# Fitting an antibody Fv around an arginine on FeaR

An arginine projects from a helix of FeaR, a transcriptional activator from Klebsiella pneumoniae, and meets acidic side chains from both chains of the starting antibody Fv. Beside it lie a tyrosine and another arginine, so the site offers both positive charge and surfaces for packing. Nothing here is measured: all structures and all effects on binding are computed.

Target: MRPVLHQRDPAPSRREKQFQKIIALIDASIQSEHLRPEWLASETGMSVRSLYRLFADQGLVVAQYIKNRRLDLCAQALQNVHDDEKLAGIGYRWGFSDHSHFSTAFKQRFGVTPGEYRKRCR

Starting Fv: VH: QVQLVQSGAEVKKPGASVKVSCKASGYTFTDDLFEWVRQAPRQGLEWMGEILTYDATTRLNQKFKDRVTMTRDTSTSTVYMELSSLRSEDTAVYYCARYIIRANEFYWGQGTLVTVSS VL: DIVMTQTPLSLSVTPGQPASISCRSSQSLEMSDGYSALYWYLHKPGQPPQLLIYEASNRASGVPDRFSGSGSGTDFTLKISRVEAEDVGVYYCMQDSRSPYTFGGGTKVEIK

A model of the two together, with the target as the first chain:
């Protein structure tokens, strides 16, 4: 489930349209461990500094946005009662390179470890 | 109050290395983009590279890539630039600059004079 | 590398009079989101460089409105509507459209 990002009365500016294209590219690439701000800038014809500015204009930090998006997808995967995947495998599937980093970041965002989170969903 | 405080001036011989520090304050040190720029005597400004503090990812000017290393230490809110195999043309003032992403603000350190002389 | 050419190399300006500095890039600095990857810095004597203008036309925080930037593509201009004594220094344009980031050669502004 994705938040609604469309709440604007005036027609979107070129920067707003570019922001939406980048959001779509993030979603399409979210499982790749190579998804990083510098890769996004390169793929979309932007400088790294201007990519950070574009997200800052929306009240976001692009690196944190990617991390949080991955964590949300991990949480959705943990809610699937038919998925036997080990906790490390879920983090890896959604772009984390290391289970310890995944578990720490997950707990920081959701208040519980991935294992505790999965238990609550059963 | 945001500040960038760089380490003091250094005198080095050709072939040595120098490591310049840049300590940041005033904002949380987690999502900043730091640039290193130098200026040789009577010359213009030259970009050396940048480091993202979130994950220590660097982008380096190819001119320096085999001689420059950029690192950060989140526990001390400090970034470092190390330049090895020094030559006399590396004599310059070295600046760090900080882009604070959350605030959309830019700040510069005071500069560090590195003198390379035989 | 993108070559950044500034003109003039120096200006001597009577206080209160306008000044204009040109920057030309060897390649277009227009990015896919419609902004220009062009910045203006001022390097005052005895101080670190300071950012004046980002993305060709946006004033950085704390920069007086007598400074304005304009242009697109390969041609950019910094204007100072009324030069003051504190504006003395060397002005640099810079691009960050691609690595390595490169600076213009500088324009020295002095008070006559």

HC and LC mark residues of the antibody's heavy and light chains, numbered sequentially along each chain. Every variant is compared with the parent sequence, the best design up to that point.

## The heavy-chain loops and the flanks of the site

HC R102K leaves predicted affinity about the same. In CDR-H3, the arginine rests against target V61 and hydrogen-bonds to target Q64. Lysine keeps the packing and the positive charge but loses the hydrogen bond, which suggests that this bond contributes little. The substitution is not kept.

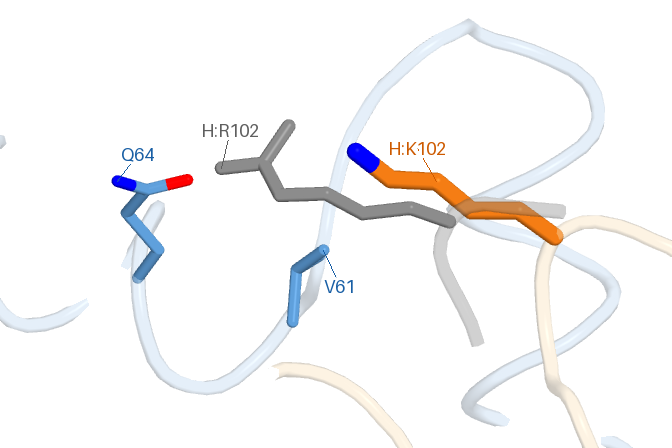
HC R102K beside target V61 and Q64, with the old side chain in gray, the new one in orange and target residues in blue. Each close-up shows one of several predicted models, with close polar atoms joined by dashes; a bond that most other predictions lack is treated as absent in the text.

HC D31G/Y99N is predicted to impair binding severely. HC D31 in CDR-H1 lies against target V61 and hydrogen-bonds to Q64, while HC Y99 in CDR-H3 only grazes target R49, Y52, R53 and A56. The variant cannot be placed reliably on the target, so its contacts are unknown. Losing the aspartate, losing the ring or both could be responsible, and the parent sequence stays.

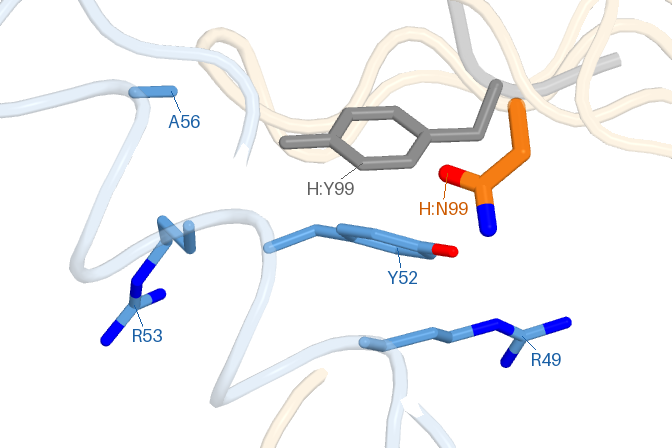
HC Y99N with target R49, Y52, R53 and A56.

With HC E35V/L52W, computed binding goes down sharply. In the parent sequence, HC E35 forms a salt bridge with target R49, and HC L52 in CDR-H2 sits against target Y52. Valine cannot pair with a charge, and tryptophan needs more room than leucine. With no trustworthy bound structure, neither explanation can be singled out. Both substitutions are dropped.

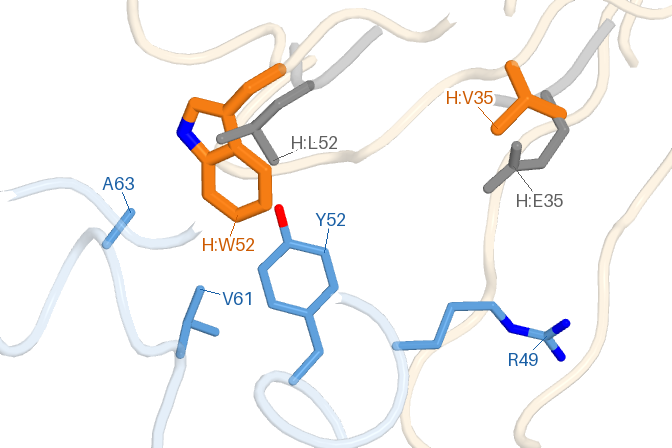
HC E35V/L52W with target R49, Y52, V61 and A63.

HC N104W/LC M31Y is expected to hurt binding greatly. HC N104 in CDR-H3 lies along target R53 and hydrogen-bonds to it, and LC M31 in CDR-L1 contacts target M46. Either new ring might crowd its surroundings, but the modelled complex is too uncertain to show this. The pair is set aside.

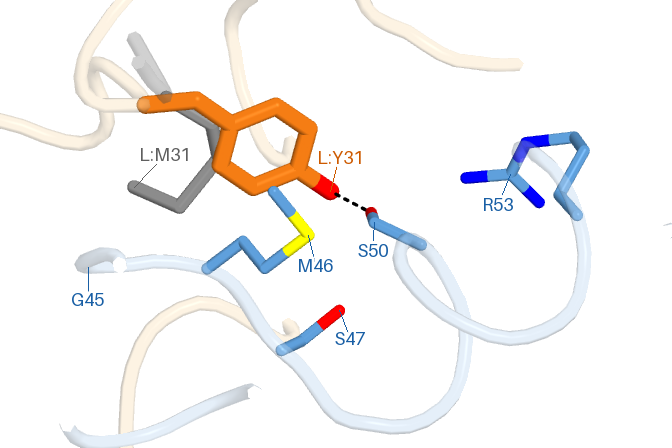
LC M31Y with target G45, M46, S47, S50 and R53.

## CDR-L1 near target M46 and R15

LC M31T makes no clear difference to computed binding. Threonine contacts target M46 as methionine does, so a long side chain seems unnecessary here. Elsewhere, LC D96 gains packing against target R49 while LC Y39 loses it, and LC E55 gives up its salt bridge to target R15. The parent sequence keeps methionine.

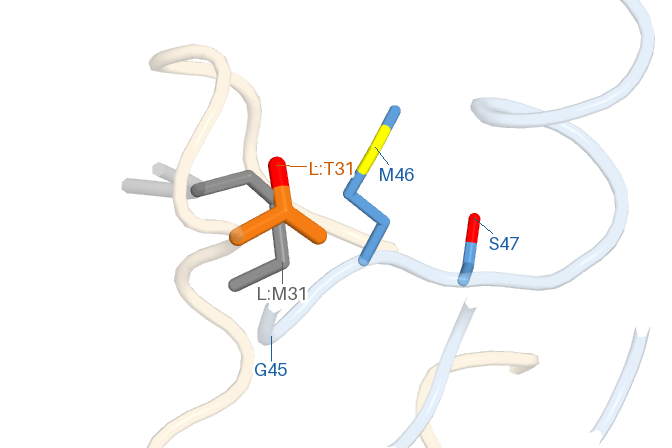
LC M31T with target G45, M46 and S47.

LC Y35N is predicted to improve binding. Tyrosine and asparagine both only brush target R15, so direct contacts do not explain the gain. Elsewhere, LC E55 acquires a hydrogen bond to target S50, and LC D33 loses its packing against target M46. The smaller residue may let the light chain settle differently. This variant becomes the parent sequence.

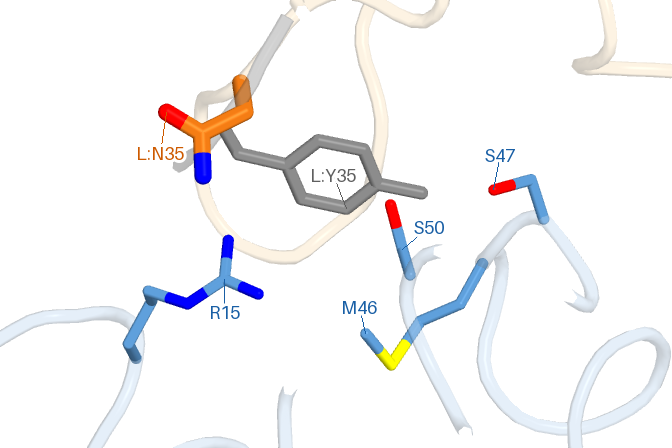
LC Y35N with target R15, M46, S47 and S50.

## Around target R49 and Y52

For HC L33E, predicted affinity is far lower. This CDR-H1 leucine makes only glancing contact with target V48 and R49, and the variant has no dependable bound arrangement. An acid near an arginine may look attractive, but HC E35 already pairs with target R49. Another carboxylate might repel that glutamate or be costly to shield from water. Leucine stays.

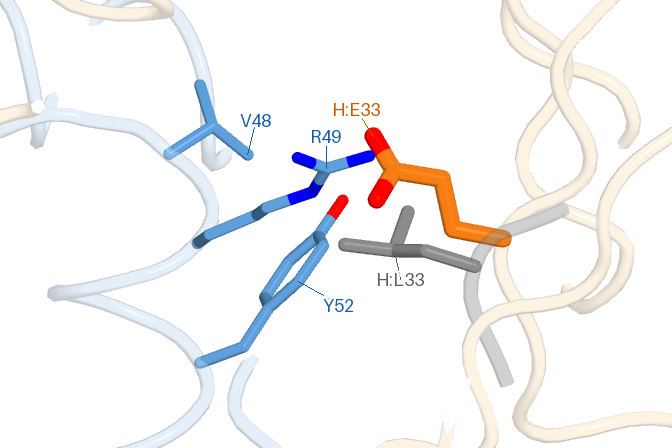
HC L33E with target V48, R49 and Y52.

HC Y54W is expected neither to help nor to hurt. Either ring at this CDR-H2 position lies against target A63 and Q64. Light-chain contacts appear with target R14, M46 and S47, without any evident net benefit. Tyrosine seems to supply enough surface already and is retained.

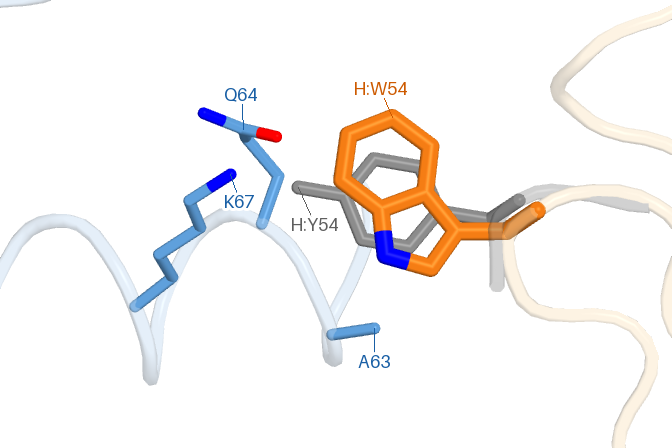
HC Y54W with target A63, Q64 and K67.

With HC L52Y/LC D96R, computed binding goes up. HC Y52 takes over the leucine's contact with target Y52, offering it an aromatic partner. In CDR-L3, LC R96 trades a salt bridge with target R49 for packing that brings like charges close together, and HC F106 loses its packing against that target arginine. Better ring contact may outweigh an electrostatic cost, but neither substitution is tested alone. Both enter the parent sequence.

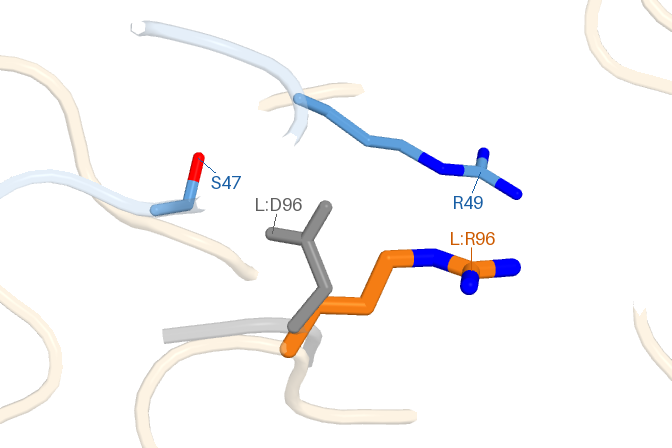
LC D96R with target S47 and R49.

LC R96E leaves computed binding essentially level. Glutamate restores a salt bridge to target R49, and HC F106 again lies against that residue. Since opposite charges fare alike, the charge at LC position 96 appears to matter little. This points toward HC L52Y as the source of the preceding gain, although a longer side chain at LC position 96 could also contribute. LC R96 remains.

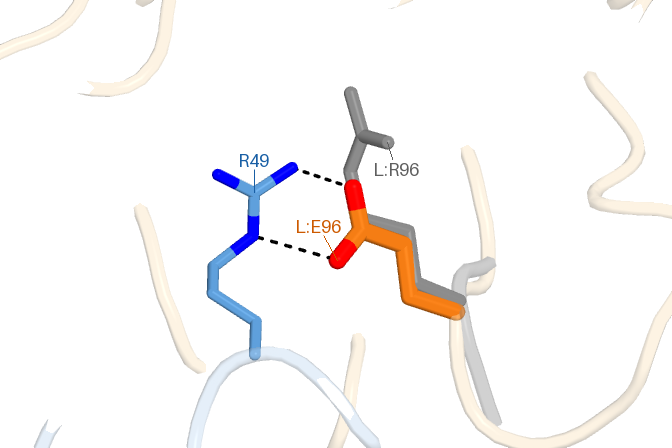
LC R96E with target R49.

## Along CDR-H2

Predicted affinity is higher with HC T57Y. Threonine has no consistent contact with the target, whereas tyrosine reaches target R36 and E38 and rests against them. Nearby, HC D55 gains a salt bridge to target R36. The benefit plausibly comes from extending the interface, since a tyrosine ring can cover the aliphatic stems of charged side chains. The substitution is carried forward.

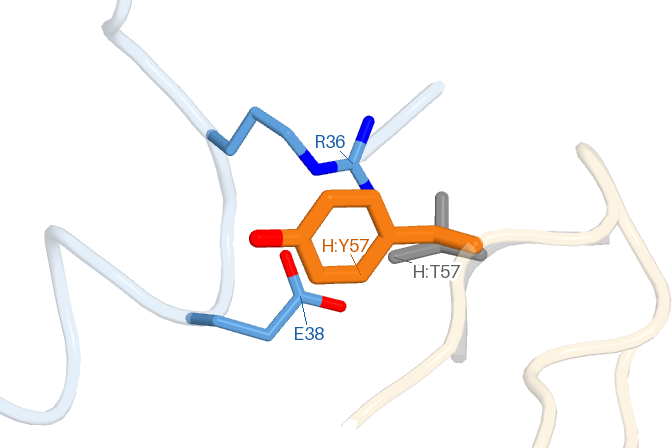
HC T57Y with target R36 and E38.

HC E50V is predicted to impair binding heavily. The glutamate only skims target V48, and the variant yields no reliable complex, so contacts leave the loss unexplained. The acid may support the antibody's own loop structure or complement the site's positive charge. The parent sequence is unchanged.

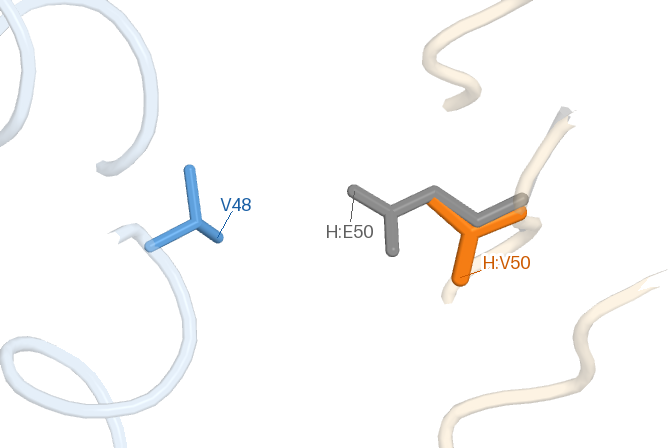
HC E50V, overlaid on the parent sequence's pose, with target V48.

## The tyrosines beside target R49

LC Y39W has little effect on predicted affinity. Tyrosine at this CDR-L1 position hardly reaches target R49, while tryptophan packs against it. HC Y99 and HC N104 gain hydrogen bonds to target R49, and the HC I101 backbone bonds to target R53. In exchange, HC E35 loses its salt bridge to target R49, and target R53 loses its links to LC E55 and HC Y99. Gains and losses appear to cancel, and the variant is not adopted.

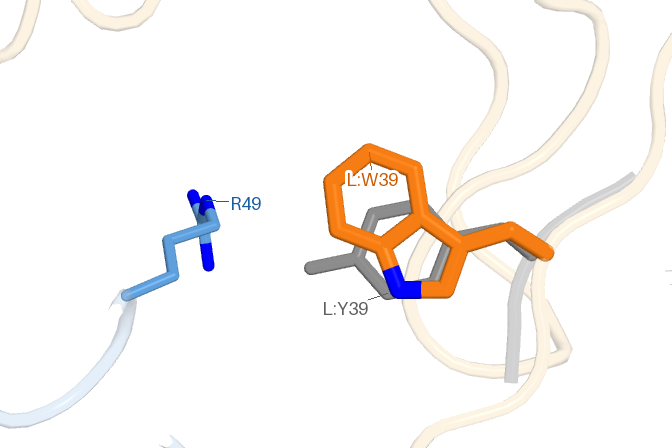
LC Y39W with target R49.

HC Y99Q is expected to hurt binding. In the current parent sequence, the tyrosine lies against target R49 and hydrogen-bonds to target R53. Glutamine instead hydrogen-bonds to target R49. HC I101 and HC N104 gain contacts with these arginines, but the salt bridges from HC E35 and LC E55 disappear, as does packing by LC R96. LC Y39W loses the same salt bridges without a net penalty, so the missing ring is a plausible cause. Tyrosine is kept.

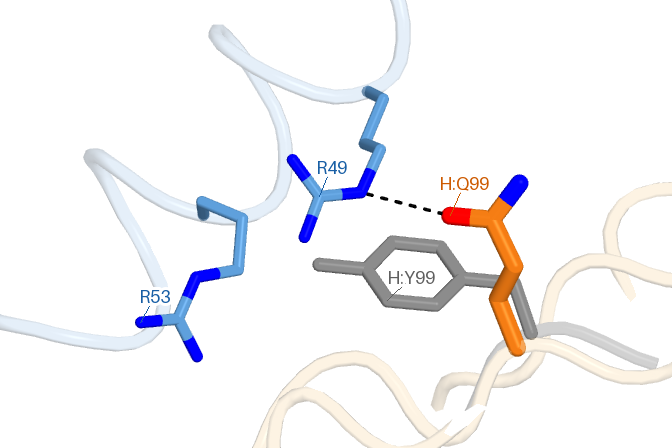
HC Y99Q with target R49 and R53.

## The whole interface

The best design carries HC L52Y/T57Y and LC Y35N/D96R. Its predicted binding is far better than that of the starting Fv, and its interface is modelled with moderate confidence.

Final Fv: VH: QVQLVQSGAEVKKPGASVKVSCKASGYTFTDDLFEWVRQAPRQGLEWMGEIYTYDAYTRLNQKFKDRVTMTRDTSTSTVYMELSSLRSEDTAVYYCARYIIRANEFYWGQGTLVTVSS VL: DIVMTQTPLSLSVTPGQPASISCRSSQSLEMSDGNSALYWYLHKPGQPPQLLIYEASNRASGVPDRFSGSGSGTDFTLKISRVEAEDVGVYYCMQRSRSPYTFGGGTKVEIK

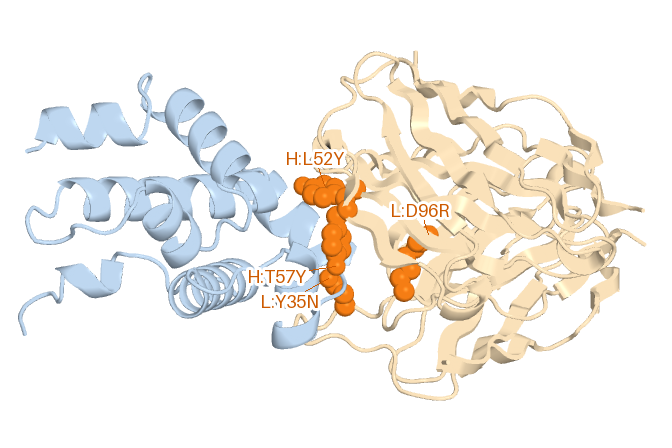
The final complex, with FeaR in pale blue, the Fv in pale orange and side chains that differ from the start as orange spheres.

The predictions favor a binder that meets target R49 and R53 with both a ring and acids: tyrosine at HC 99, with glutamates at HC 35 and LC 55. They also favor an aromatic CDR-H2, with HC Y57 reaching target R36 and E38, tyrosine or tryptophan at HC 54 against target A63 and Q64, and probably HC Y52 against target Y52. On the other flank, LC S32 hydrogen-bonds to target Q18 and the backbone around target G45, though no variant tests it. Asparagine is preferred to tyrosine at LC 35, while LC 31 accepts methionine or threonine, and LC 96 arginine or glutamate.

The predictions argue against glutamate at HC 33, valine at HC 50 and glutamine at HC 99. They also disfavor HC D31G/Y99N, HC E35V/L52W and HC N104W/LC M31Y, each judged only as a pair. Around these arginines, they favor preserving the ring of HC Y99 and the side chains of HC L33 and HC E50 over simply adding negative charge.